# A nanobody against the beta subunit of a C-deglycosylation enzyme

At the centre of this site sat a phenylalanine, its aromatic ring presented by a beta strand beside an acidic loop. It belonged to our target, the beta subunit of a bacterial C-deglycosylation enzyme, and the binder was a nanobody. The structures and every rise or fall in binding were computed, and none was checked by experiment.

Target sequence: MLEHQLIQSTGFRNFGPVGAREGFAIRIRIPNYHGTRLSQLDGFDVTVDGVFYDHEINRFGIRGEVYTMAEMREETTARWGLTEWGEILVDKPGGLEPGVHKIEVLARIRYSYFPPDVHIFPMHAERYGTICIA

Starting nanobody: QVQLQESGGGLVQAGGSLRLSCKASGIISGIQVITWYRQAPGKERELVALIDYNGNTRTVDSVKGRFTISRDNVQNTVYLEMNNLKPEDTAVYYCNAKMMYTAIEYWGQGTQVTVSS

Numbering runs sequentially along each chain, with no antibody convention. That ring was the target's Phe52, and around it gathered the nanobody's Gln32 and Val33 from CDR1, and Leu50 and Asp52 from CDR2. In CDR3, Lys98 formed a salt bridge with the target's Asp54, and Glu105 formed one with the target's Arg108.

All replacements were in the nanobody. Each mutant was made from, and compared with, the baseline: the best design up to that point.

## 1. Ile28Leu

We began with Ile28Leu in CDR1, and computed binding was essentially unchanged. Neither isomer kept steady contact with the target, so the different branching presumably had little to act on. The baseline kept isoleucine.

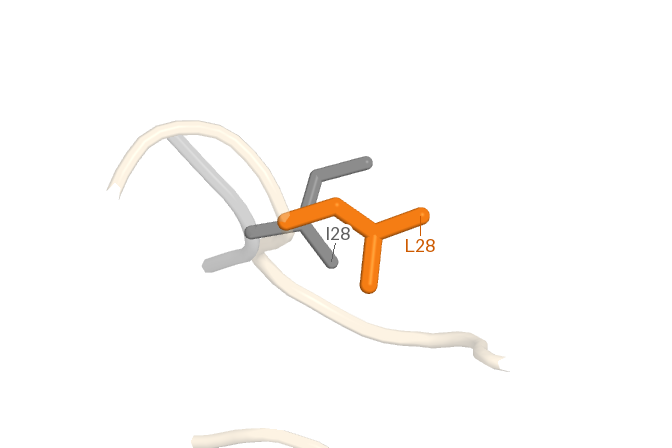
Ile28Leu, with no target residue near enough to draw; close-ups show old side chains in gray, new ones in orange and target residues in blue. Each close-up shows one of several predicted models, with close polar atoms joined by dashes; the description keeps to bonds found in a majority of the models.

## 2. Glu105Asp

With Glu105Asp in CDR3, computed binding went down sharply. Glutamate had paired with the target's Arg108, whereas the mutant could not be placed reliably on the target. Aspartate has the same charge but is one methylene shorter, which suggests that the salt bridge depended on reach. Glutamate stayed.

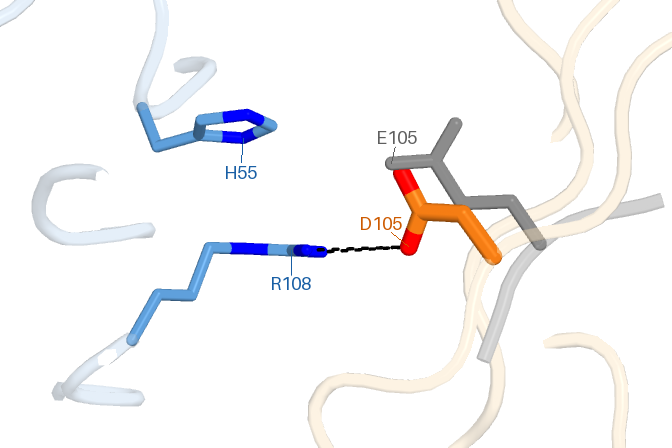
Glu105Asp beside the target's His55 and Arg108.

## 3. Asn56Val, Tyr101Phe and Ala103Arg

Next came Asn56Val in CDR2, with Tyr101Phe and Ala103Arg in CDR3. The predicted effect was strongly negative, and the set was dropped.

Asn56 had hydrogen-bonded to the backbone of the target's Gly50, Tyr101 had rested against its His124, and Ala103 against its Arg108 and His119. No dependable arrangement emerged for the mutant. A valine side chain cannot hydrogen-bond, and the new arginine may have repelled Arg108, but we could not separate these causes.

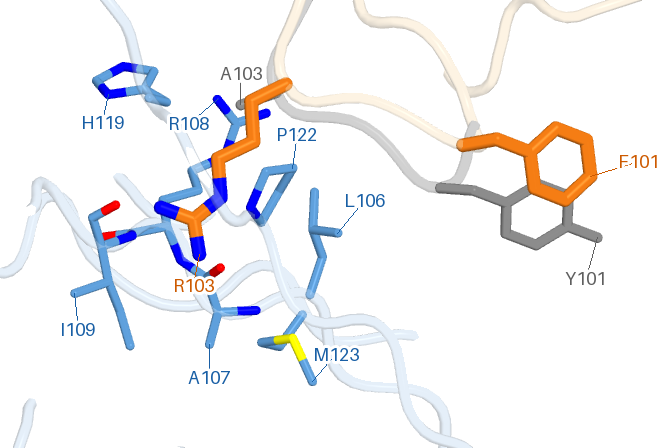
Tyr101Phe and Ala103Arg overlaid on the baseline's pose, near the target's Arg108, His119 and Pro122.

## 4. Gln32Glu, Asp52Arg and Asn54Lys

Combining Gln32Glu, Asp52Arg and Asn54Lys sent computed binding far down, and none was kept. Gln32 had hydrogen-bonded to the target's Thr47, while Asp52 and Asn54 had bonded to the target backbone at Phe52 and Gly50. The mutant's position was uncertain. Long, positive side chains were plausibly poor substitutes for short ones fitted against a backbone, although Glu32 may have contributed.

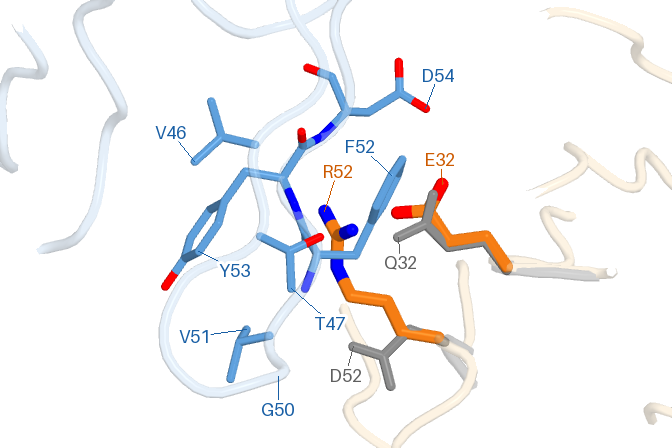
Asp52Arg and Gln32Glu overlaid on the baseline's pose, near the target's Thr47, Gly50 and Phe52.

## 5. Asn54Gln, Asn56Val and Glu105Ser

For Asn54Gln, Asn56Val and Glu105Ser together, the predicted effect was again heavily negative. Both asparagines had bonded to the backbone of the target's Gly50; one was now lengthened and the other made nonpolar. Serine also removed the charge facing the target's Arg108. With no trustworthy model of the complex, any of these could have been responsible, and the baseline stood.

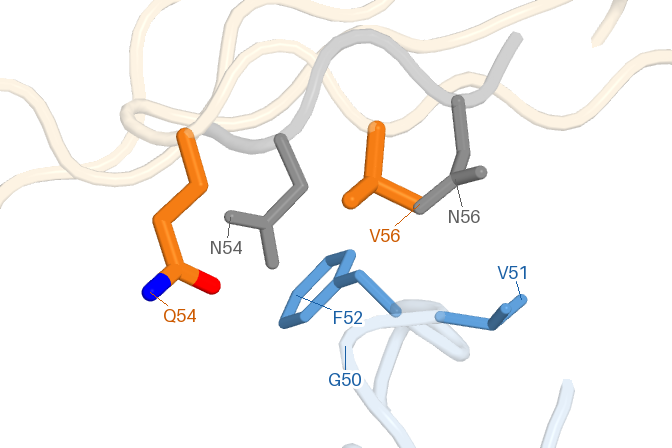
Asn56Val and Asn54Gln beside the target's Gly50, Val51 and Phe52.

## 6. Asp52Tyr

On its own, Asp52Tyr in CDR2 took computed binding steeply down and was discarded. The aspartate had both touched the target's Phe52 and hydrogen-bonded to its backbone. One might imagine tyrosine stacking on that ring, but no convincing binding mode appeared. The position probably needed a compact hydrogen-bond acceptor.

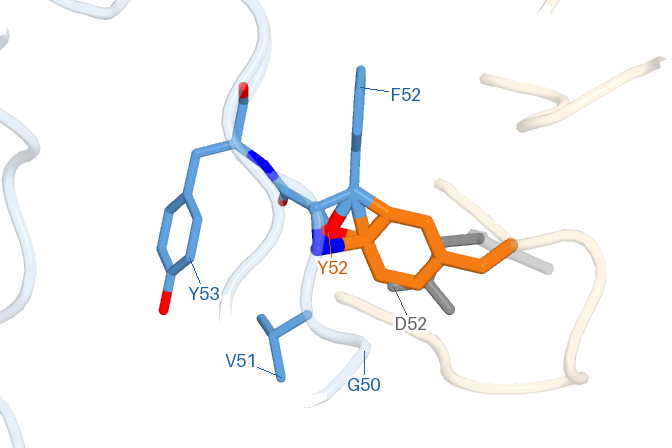
Asp52Tyr beside the target strand from Gly50 to Tyr53.

## 7. Val33Ala

Then came Val33Ala in CDR1, and computed binding went up. Like valine, alanine lay against the target's Phe52. Elsewhere, the nanobody's Lys98 gained close contact with the target's Phe52, Asp54 and His55, while Gln32 lost its hydrogen bond to the target's Thr47. Trimming the side chain may have let the surfaces settle closer together. This mutant became the baseline.

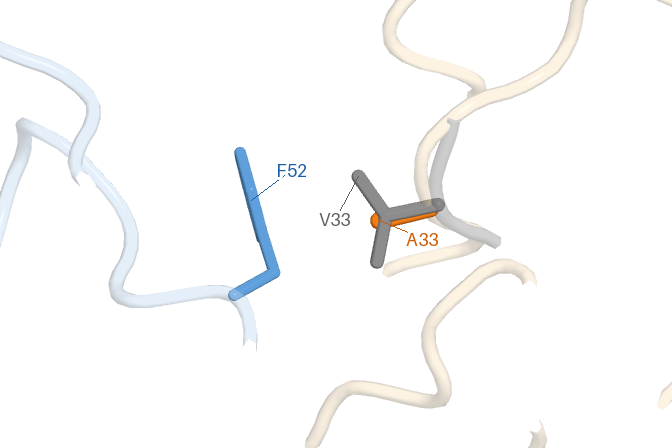
Val33Ala beside the target's Phe52.

## 8. Leu50Phe, Asp52Tyr and Ala103Glu

Leu50Phe, Asp52Tyr and Ala103Glu had a large negative predicted effect and were set aside. Leu50 and Asp52 had flanked the target's Phe52, and Ala103 had nestled against the target's Arg108, hydrogen-bonding to it through its own backbone. The mutant's placement was unresolved. Asp52Tyr had already been damaging alone, so we learned little about its companions.

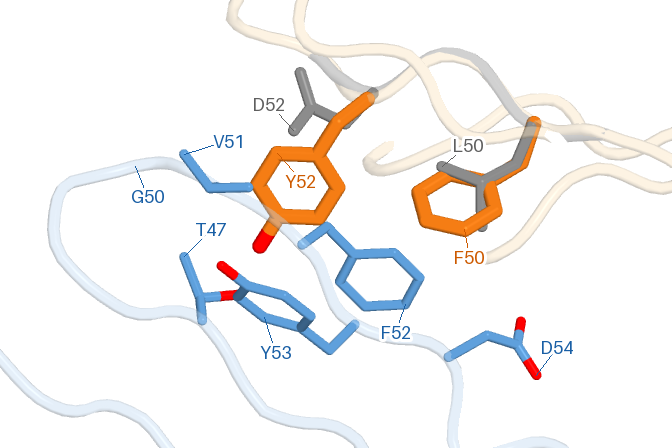
Asp52Tyr and Leu50Phe overlaid on the baseline's pose, near the target's Phe52, Tyr53 and Asp54.

## 9. Leu50Ala, Tyr101Leu and Ala103Val

Under Leu50Ala, Tyr101Leu and Ala103Val, computed binding went a long way down. The original residues had touched the target's Phe52, His124 and Arg108, respectively, but the new contacts could not be determined. Shrinking position 50, losing the ring at 101 or adding a branch at 103 might each have spoiled the fit. We stayed with the baseline.

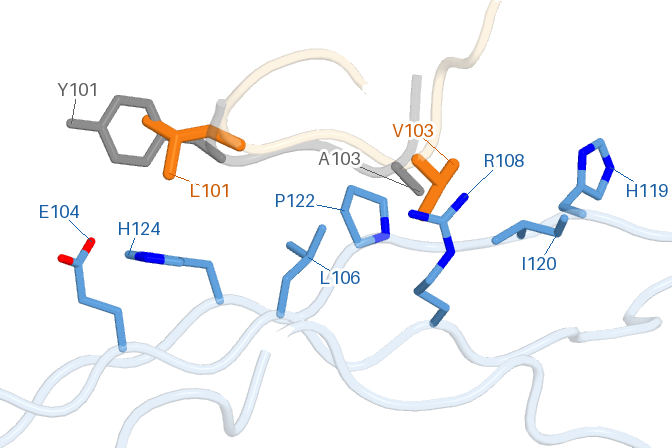
Ala103Val and Tyr101Leu near the target's Arg108, Pro122 and His124.

## 10. Ile28Leu, Tyr53Asp and Met100Lys

This mutant changed each CDR, through Ile28Leu, Tyr53Asp and Met100Lys, and the predicted effect was positive. None of these positions touched the target steadily, before or after, and the nanobody's Ala103 actually lost its backbone hydrogen bond to the target's Arg108. The contacts therefore did not explain the gain. Ile28Leu had been neutral earlier, but neither of the others was tested alone. All three entered the baseline.

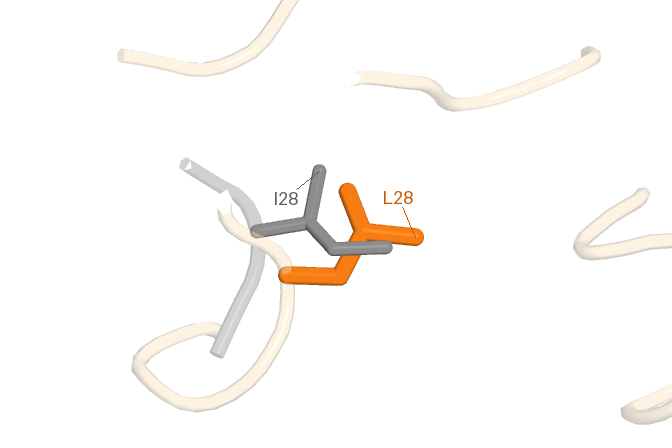
Ile28Leu, with no target residue close enough to show.

## 11. Ala33Asp, Thr35Val and Asn56Glu

When Ala33Asp, Thr35Val and Asn56Glu were introduced, computed binding went down drastically, and they went no further. Ala33 had met the target's Phe52, Thr35 had only grazed its Asp54, and Asn56 had engaged its Gly50 and Val51. No reliable complex emerged. Among the possible causes, a carboxylate suits an aromatic face poorly, and glutamate normally cannot donate a hydrogen bond as asparagine can.

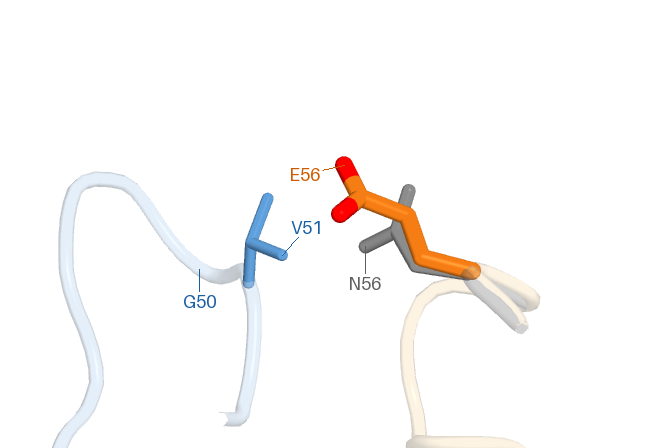
Asn56Glu overlaid on the baseline's pose, near the target's Gly50 and Val51.

## 12. Gln32Asp, Arg58Tyr and Glu105Asp

The predicted effect of Gln32Asp, Arg58Tyr and Glu105Asp was severely negative, leaving the baseline in place. Gln32 had touched the target's Phe52, and Arg58 in CDR2 had lain along the target's Tyr53 while bonding to the backbone of its Asp91. The mutant's orientation remained uncertain. Shortening Glu105, the partner of the target's Arg108, had been costly alone and could have sufficed here.

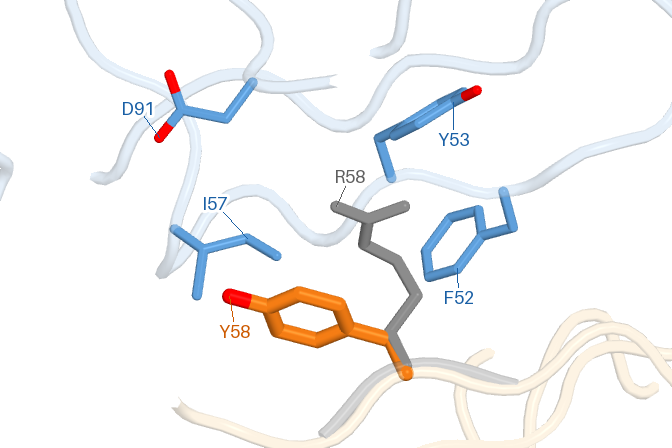
Arg58Tyr overlaid on the baseline's pose, near the target's Tyr53, Ile57 and Asp91.

## 13. Gln32Arg, Thr35Arg and Arg58Gln

With Gln32Arg, Thr35Arg and Arg58Gln, computed binding went up, and all three were carried forward.

Arg32 preserved the contact with the target's Phe52 and added a salt bridge to its Glu104. Arg35 formed a salt bridge with the target's Asp54, which threonine had only brushed. Gln58 still met the target's Tyr53, now reached its Ile57, and exchanged the bond to its Asp91 backbone for one to its Asp54 backbone.

Elsewhere, the nanobody's Tyr37 gained a hydrogen bond to the target's Glu56. Lys98 gained a salt bridge to the target's Asp45, though it lost some packing against Asp54. Better charge matching was a plausible explanation, but the credit belonged to the set.

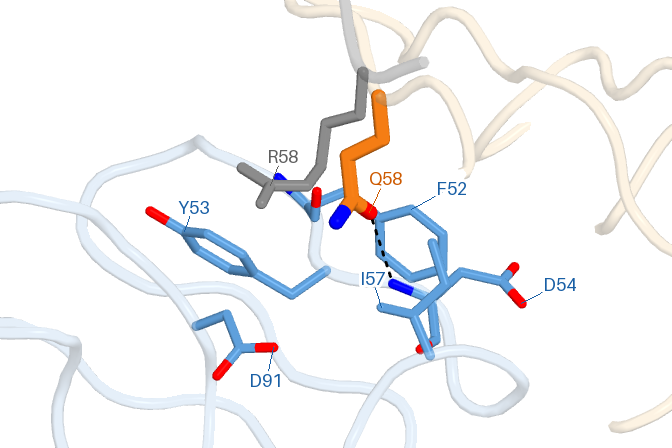
Arg58Gln among the target's Tyr53, Asp54, Ile57 and Asp91.

## 14. Leu50Phe, Lys98Ser and Glu105Tyr

Leu50Phe, Lys98Ser and Glu105Tyr drove computed binding far down and were not retained.

Yet new contacts appeared. Phe50 spread from leucine's partner, the target's Asp54, onto its Phe52 and Ile57. Ser98 hydrogen-bonded to the target's Arg108, and Tyr105 to both Arg108 and His55. What vanished were the salt bridges from Lys98 to the target's Asp45 and Asp54, and from Glu105 to Arg108. Neutral contacts apparently could not replace those charge pairs, even though lysine had sat unfavorably near the positive Arg108.

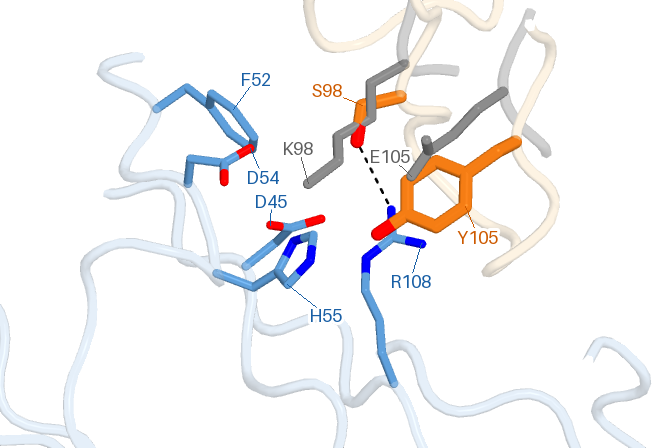
Lys98Ser and Glu105Tyr near the target's Asp45, Asp54, His55 and Arg108.

## 15. Arg32Ser

For Arg32Ser alone, the predicted effect was negative. Serine hardly reached the target's Phe52 and lost the salt bridge to its Glu104. This isolated a contribution from arginine, probably through both its long stem and its charged tip, and it stayed.

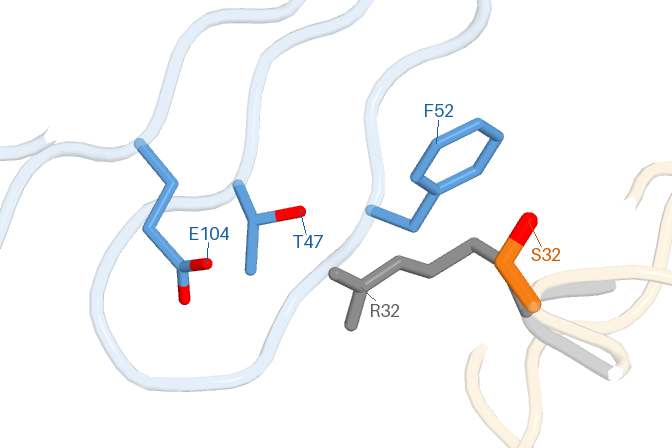
Arg32Ser near the target's Thr47, Phe52 and Glu104.

## 16. Arg32Leu, Gln58Pro and Glu105Asn

With Arg32Leu, Gln58Pro and Glu105Asn, computed binding went down substantially, and the baseline held. Leu32 still lay against the target's Phe52 but could not pair with its Glu104. Pro58 gave up the target's Tyr53, Asp54 and Ile57 for a glancing touch on Phe52. Asn105 had no steady partner in place of the target's Arg108. These losses probably added up.

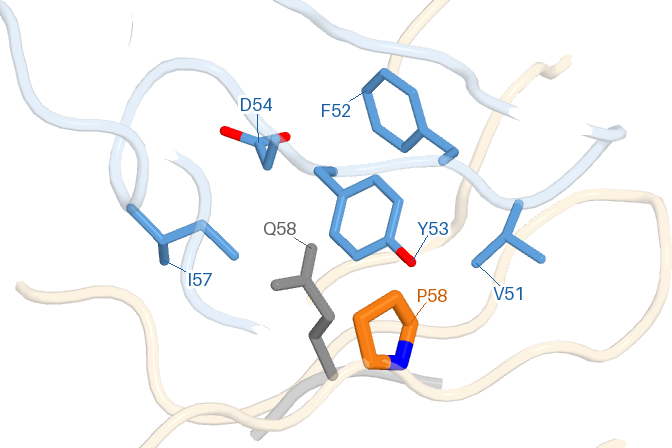
Gln58Pro beside the target's Phe52, Tyr53, Asp54 and Ile57.

## What the predictions favored

The best design was mutant 13, which carried Ile28Leu, Gln32Arg, Val33Ala, Thr35Arg, Tyr53Asp, Arg58Gln and Met100Lys. Its interface was modelled with confidence, and its computed binding was far above that of the starting nanobody.

Final nanobody: QVQLQESGGGLVQAGGSLRLSCKASGILSGIRAIRWYRQAPGKERELVALIDDNGNTQTVDSVKGRFTISRDNVQNTVYLEMNNLKPEDTAVYYCNAKMKYTAIEYWGQGTQVTVSS

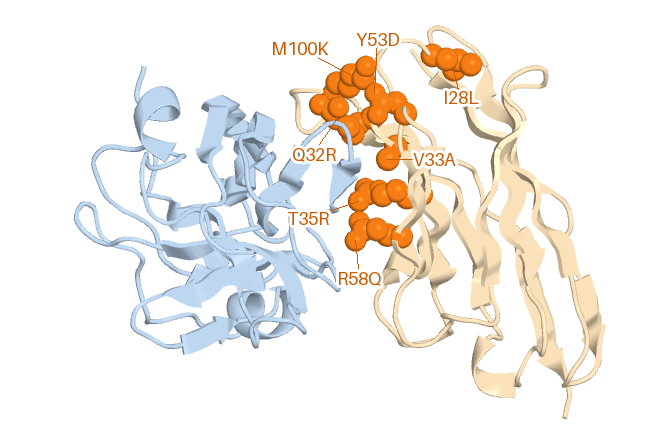
The final complex, with the target in pale blue, the nanobody in pale orange and side chains differing from the start as orange spheres.

Around the target's Phe52, the predictions favored a small side chain at nanobody position 33 and arginine at 32, long enough to reach the target's Glu104. Along the target backbone from Gly50 to Phe52, they favored keeping the short, polar Asp52, Asn54 and Asn56, although only position 52 was tested alone.

Charges were best matched locally: the nanobody's Arg35 and Lys98 faced the target's Asp54, Lys98 also met its Asp45, and a full-length Glu105 reached its Arg108. The nanobody's Tyr37, Leu47, Leu50 and Gln58 covered the target's acidic loop, while aromatic Tyr101 and small Ala103 met the strand bearing the target's Ile120, Pro122 and His124.

The predictions argued against bulk at nanobody position 52, serine at 32 and shortening Glu105. With less certainty, because those replacements came in groups, they also argued against trading salt bridges for neutral contacts.